# Mutations in a nanobody designed against an SCO0607 family lipoprotein

The target is an SCO0607 family lipoprotein from an unclassified *Streptomyces*.

Target sequence: MKDAICRGGEYPVMTVGGTGSACVSDGKPPPEGFTRYPDGKVPEHVDDSWDVYWRTHTLDDKGTIIDAPAPR

Starting nanobody (numbered sequentially, as is the target): QVQLVESGGGSVQAGGSLRLSCAASGYTSDTYLMAWFRQAPGKGDERVAVIAISTGVTNYADSVKGRFTISQDNAKNTVYLQMNSLKPEDTALYYCASWETYFFRPPEYNWGQGTQVTVSS

Modelled complex:
Amino acid sequence: MKDAICRGGEYPVMTVGGTGSACVSDGKPPPEGFTRYPDGKVPEHVDDSWDVYWRTHTLDDKGTIIDAPAPR
Amino acid sequence: QVQLVESGGGSVQAGGSLRLSCAASGYTSDTYLMAWFRQAPGKGDERVAVIAISTGVTNYADSVKGRFTISQDNAKNTVYLQMNSLKPEDTALYYCASWETYFFRPPEYNWGQGTQVTVSS
């Protein structure tokens, strides 16, 4: 088991249209370009199944799951 | 510095199998992902399979599920792609990539030079 994605008092967010992530203080909204992970698909620890999934998938502007852009 | 070296490509008849290898060096920890990508002539890159080295968690493109298996041998710092039931559509330059896990920025990728796979009908 690897480290938790975010520390207590924070929640994880993902990039819309990309594979970046961040932790946001409870009570604050996601920064521009980020959104909460969909319910039931939230990574809990580094390199867990959902963490790896969201490195190959992202959300479009409508919230639909799509393949992440190629890394170039 | 990280270096990736692919091997195992070649020509095979449709329905056949090949195993690709990607040997990695230069990592100081196990906190990275390894992936196989492929590029067919005139097409963009397709992500084929990914493995998280630290956890063994895998993910596959729909086009290869059930036919390809990514695996690792950590004693050799090597990742494999077992390709079964090969089709002419699998013909491509296969290359491995690796990147460390980052939480707050896009990852920096390391790329191998690739190994050609050709599947004849």

All structures and effects on binding are a model's predictions, plausible but not measured.

## Y102→L and F103→L

Replacing two aromatic CDR3 residues with leucine leaves computed binding about the same. Neither this design nor the starting one is placed reliably on the target, so contacts cannot be compared. The starting nanobody remains the current lead.

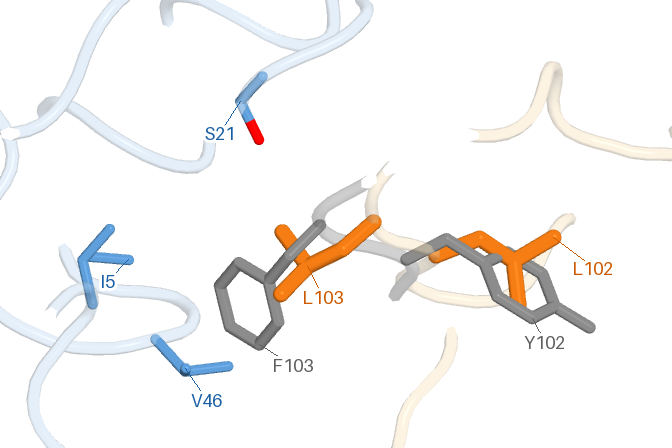
Y102→L and F103→L with target I5, S21 and V46, showing old side chains in gray, new ones in orange and target residues in blue. Dashes in these pictures mark polar contacts in a single prediction; the text counts only contacts that most of the models share.

## V57→K

Lysine at position 57 of CDR2 is predicted to diminish binding. A small hydrophobic side chain becomes long and charged, but with the binding mode uncertain before and after, no contact explains the loss. V57 stays.

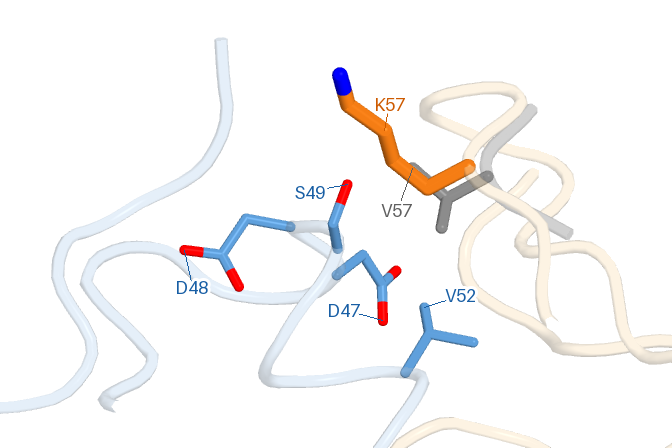
V57→K with target D47, D48, S49 and V52.

## F104→Y

The CDR3 mutation F104→Y is expected to enhance affinity, and this design becomes the current lead. The nanobody now adopts a well-defined pose. Y104 forms a backbone-to-backbone hydrogen bond with target S21, rests against A22 and hydrogen-bonds to the backbone of C23. The added hydroxyl plausibly helps anchor the loop along this target strand.

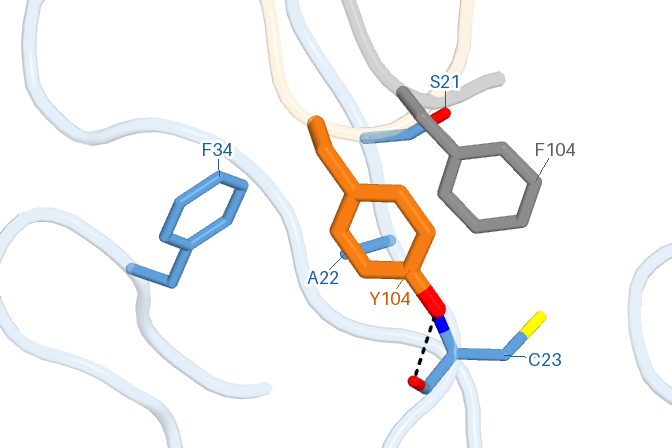
F104→Y with target S21, A22, C23 and F34.

## F103→M

With methionine at CDR3 position 103, computed binding hardly moves. Phenylalanine lies against target S21, and the more flexible methionine also reaches A22. The extra contact brings no evident benefit, and the current lead keeps F103.

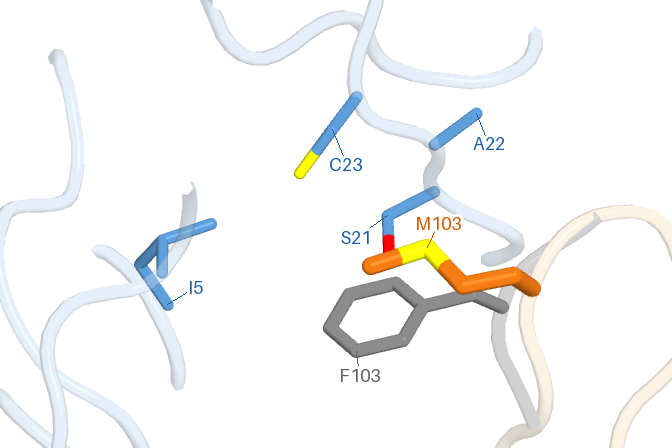
F103→M with target I5, S21, A22 and C23.

## T101→V

T101→V in CDR3 is inferior by the score and is dropped. The threonine only grazes target S21 and R55, yet the pose becomes uncertain when a methyl replaces its hydroxyl. The two side chains are similar in size, which suggests that polarity matters here.

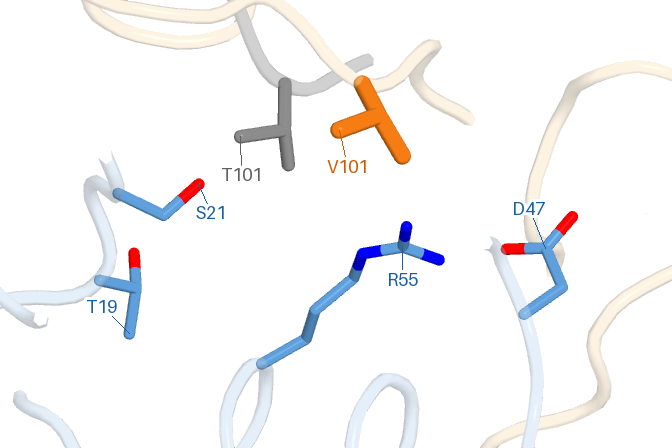
T101→V with target T19, S21, D47 and R55.

## L33→V

Shortening CDR1 residue 33 to valine is predicted to boost binding greatly. Both side chains contact target R55, and the gains appear elsewhere: nanobody W99 now lies against R55, T101 hydrogen-bonds to it, and framework R47 meets target H57. The smaller residue may let the nanobody settle closer to the target helix. This design is the new lead.

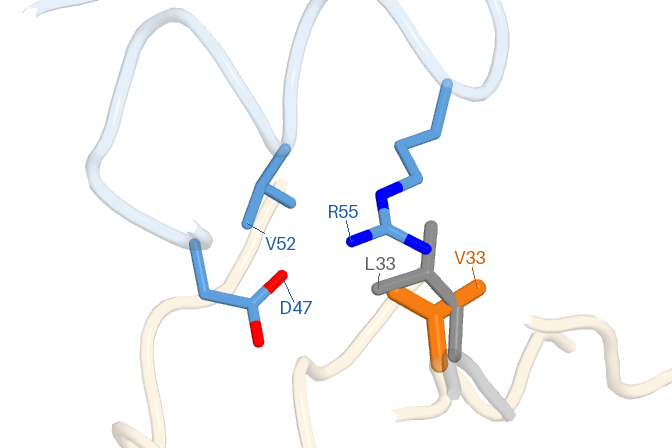
L33→V with target D47, V52 and R55.

## T55→G and Y104→I

Computed binding goes down sharply when T55→G in CDR2 is combined with Y104→I in CDR3. In the current lead, T55 touches target K2 and D47 and hydrogen-bonds to the D47 backbone, while Y104 holds the S21–C23 strand. Both side-chain hydroxyls are removed and the pose is no longer reliable. Either mutation could be responsible, and neither is kept.

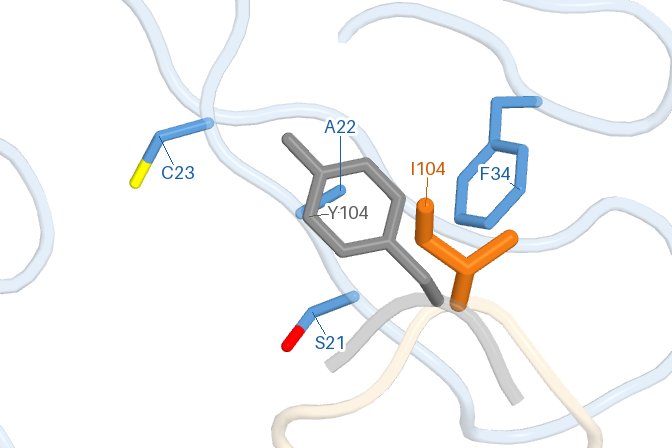
Y104→I with target S21, A22, C23 and F34.

## V57→S

Serine at CDR2 position 57 is expected to reduce affinity markedly. Valine sits against target D48, S49 and V52, whereas the serine design has no dependable pose. The small polar side chain probably covers this patch poorly, and V57 is retained.

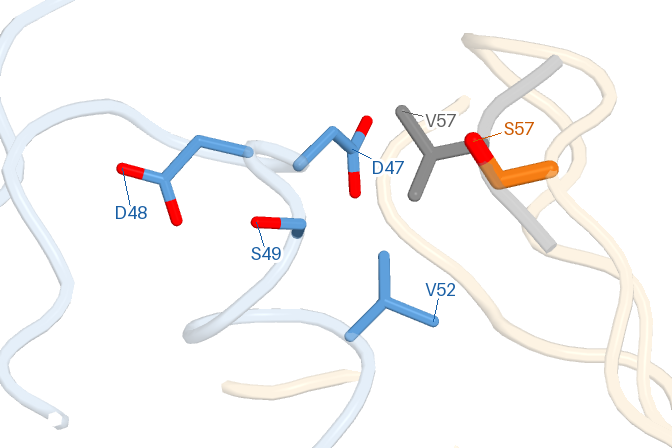
V57→S with target D47, D48, S49 and V52.

## Y109→S

The CDR3 mutation Y109→S is far inferior by the score, so Y109 stays. Tyrosine hydrogen-bonds to target T19 and leans on P71, a ring that suits an aromatic partner. Serine is probably too short for either role, and the model can no longer place the nanobody with confidence.

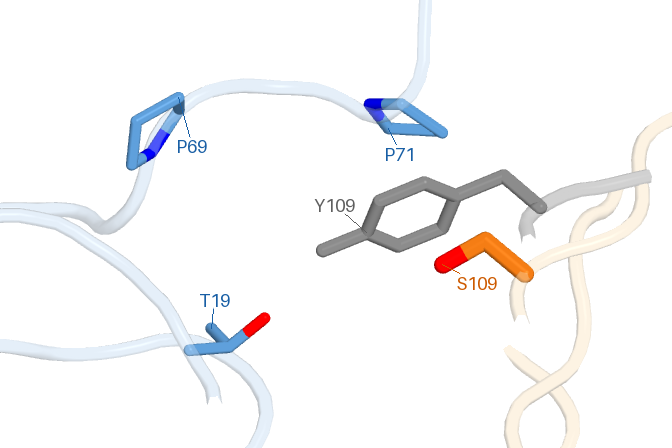
Y109→S with target T19, P69 and P71.

## Y109→W

Tryptophan at the same position is predicted to diminish binding strongly and is also set aside. It keeps the contact with target P71 but lacks the hydrogen bond to T19. Nanobody Y104 also loses its bond to C23, and F103 trades target A22 for V46. New contacts from nanobody R47 to target T56 and from Y95 to P71 evidently do not compensate. The site seems to need tyrosine's particular shape and hydroxyl.

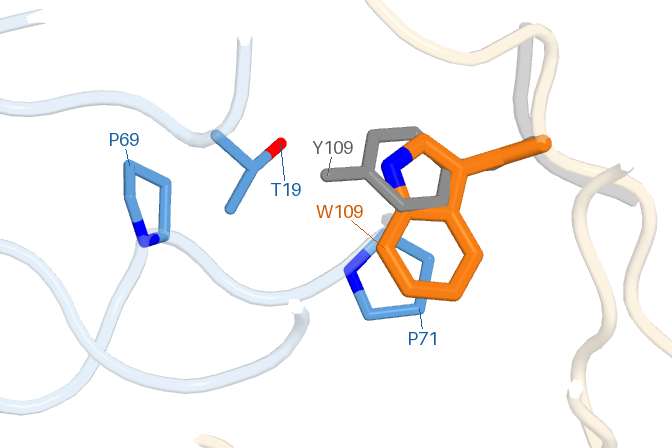
Y109→W with target T19, P69 and P71.

## Y102→F and P106→D

With Y102→F and P106→D together in CDR3, computed binding goes down steeply, and the current lead stands. Y102 only brushes target G20 and S21, as P106 does T19, so these contacts hardly explain why the pose becomes uncertain. Losing the proline might loosen the loop, but the two effects cannot be separated.

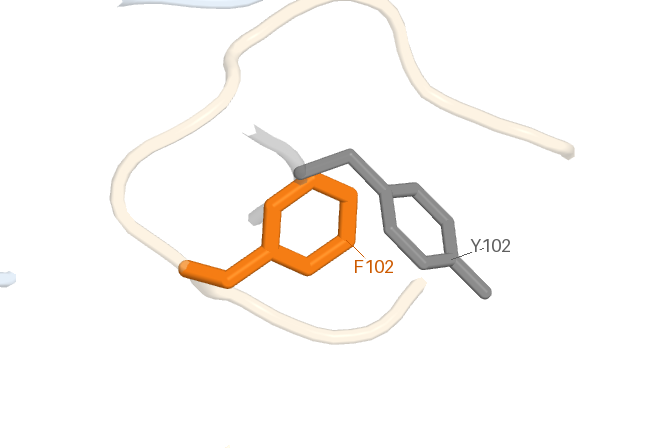
Y102→F laid onto the current lead's pose, with no target residue close enough to be drawn.

## T101→K and F103→M

The CDR3 pair T101→K and F103→M is expected to enhance affinity, and both mutations enter the current lead. Threonine's hydrogen bond to target R55 gives way to a lysine that lies along R55 and forms a salt bridge with D51. M103 extends phenylalanine's contacts with target S21 and A22 to C23. F103→M alone made little difference in an earlier background, which points toward the lysine without isolating it.

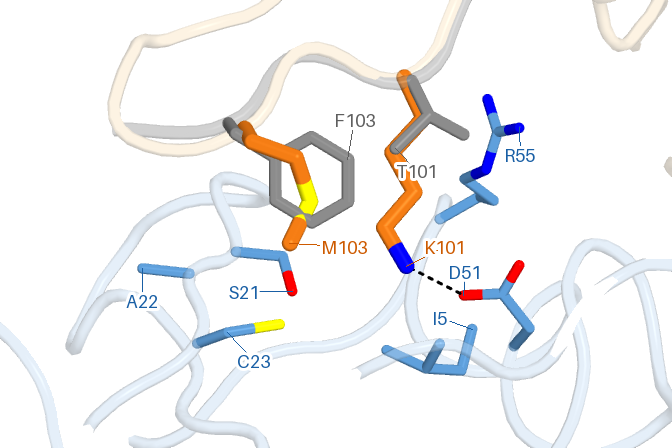
T101→K and F103→M with target I5, S21, A22, C23, D51 and R55.

## V50→L and R105→F

Combining V50→L in CDR2 with R105→F in CDR3 is far inferior by the score, and neither is adopted. V50 fits against target V52 and T56, while R105 makes only marginal contact with G20. The design loses its defined pose. Leucine may crowd the target helix, though the loss of arginine could matter as well.

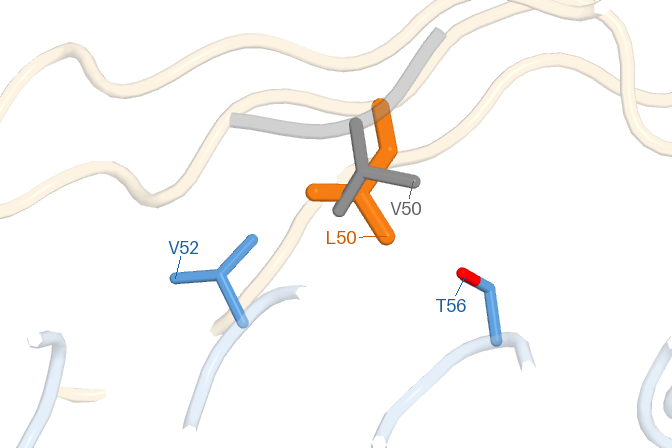
V50→L with target V52 and T56.

## K101→L

Leucine at CDR3 position 101 is predicted to diminish binding, so K101 stays. It still contacts target R55 and adds G20, but it cannot form the salt bridge with D51. Together with the earlier valine result, this suggests that the position needs a polar or charged group.

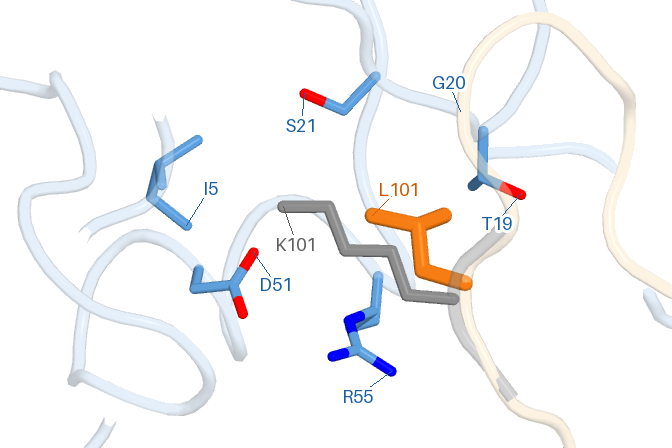
K101→L with target I5, T19, G20, S21, D51 and R55.

## N59→Y

Computed binding goes down substantially with N59→Y in CDR2, and N59 is kept. Asparagine only skims target V52, Y53 and H57, whereas tyrosine presses against T56 and H57 and hydrogen-bonds to H57. Nanobody R47 and Y95 gain hydrogen bonds to the target T56 backbone and R72, respectively. However, R47 loses its packing with target H57, V50 with V52, and W99 with T56. The large ring appears to displace better contacts than it creates.

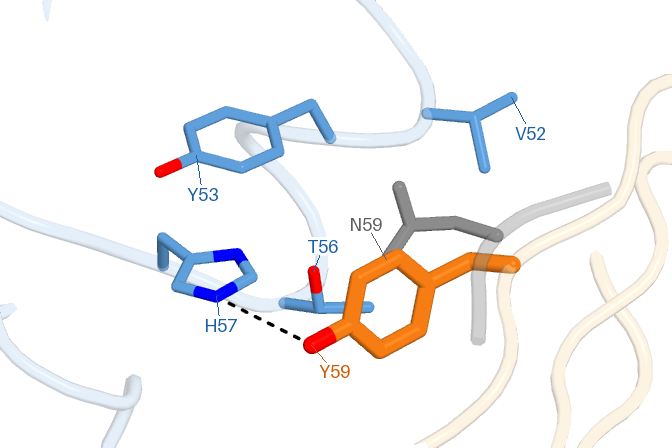
N59→Y with target V52, Y53, T56 and H57.

## V57→I and A97→I

Introducing isoleucine at both CDR2 position 57 and CDR3 position 97 is expected to reduce affinity greatly, and both mutations are discarded. I57 adds target D48 to valine's contacts with S49 and V52, I97 touches P71 as alanine does, and nanobody D30 gains a salt bridge with target K2. Yet framework F37 leaves target P71, Q39 loses its hydrogen bond to R72, and V50 parts from V52. Extra bulk at either site may shift the nanobody.

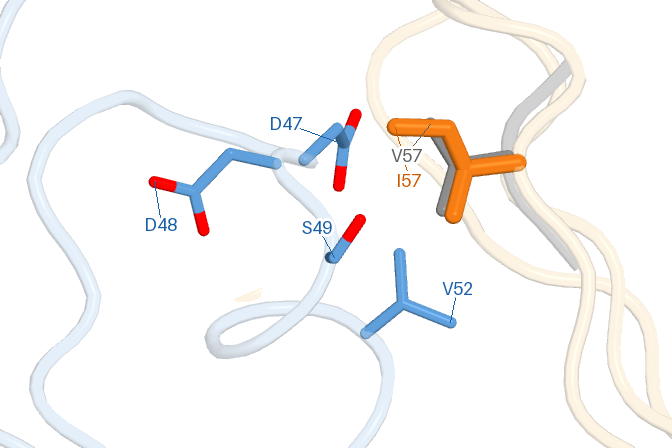
V57→I with target D47, D48, S49 and V52.

## The final design

The best design overall carries L33→V, T101→K, F103→M and F104→Y. It is far superior to the starting nanobody by the score, and its interface is predicted with confidence.

Final sequence: QVQLVESGGGSVQAGGSLRLSCAASGYTSDTYVMAWFRQAPGKGDERVAVIAISTGVTNYADSVKGRFTISQDNAKNTVYLQMNSLKPEDTALYYCASWEKYMYRPPEYNWGQGTQVTVSS

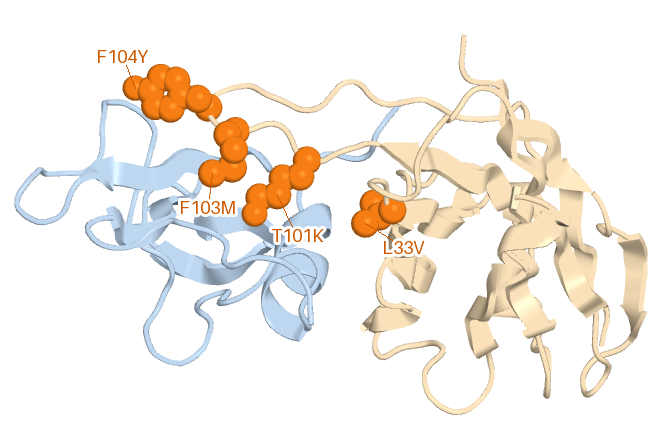
The final complex, with the target in pale blue, the nanobody in pale orange and side chains that differ from the start as orange spheres.

## What the predictions favor

Along the target's S21–C23 strand, the predictions favor tyrosine at nanobody position 104, with methionine or phenylalanine at 103. Position 109 also prefers tyrosine, which links target T19 and P71.

At the target helix around D51–T56, they favor a compact valine at 33 and a lysine at 101 that can pair with D51. Nanobody V50, V57 and W99 supply hydrophobic contact, while S54 and T55 hydrogen-bond to nearby target D47.

The framework carries much of the remaining interface. Nanobody F37, Y95 and W111, along with A97 of CDR3, cover target A70–R72. Q39 and D45 make polar contacts with target R72, and R47 engages target H57 and D67.

The predictions disfavor valine or leucine at 101, serine or lysine at 57, serine or tryptophan at 109, and tyrosine at 59. Larger side chains at 50, 57 and 97 also fare poorly, though only tested in paired mutations. A new contact is best judged by what it displaces elsewhere.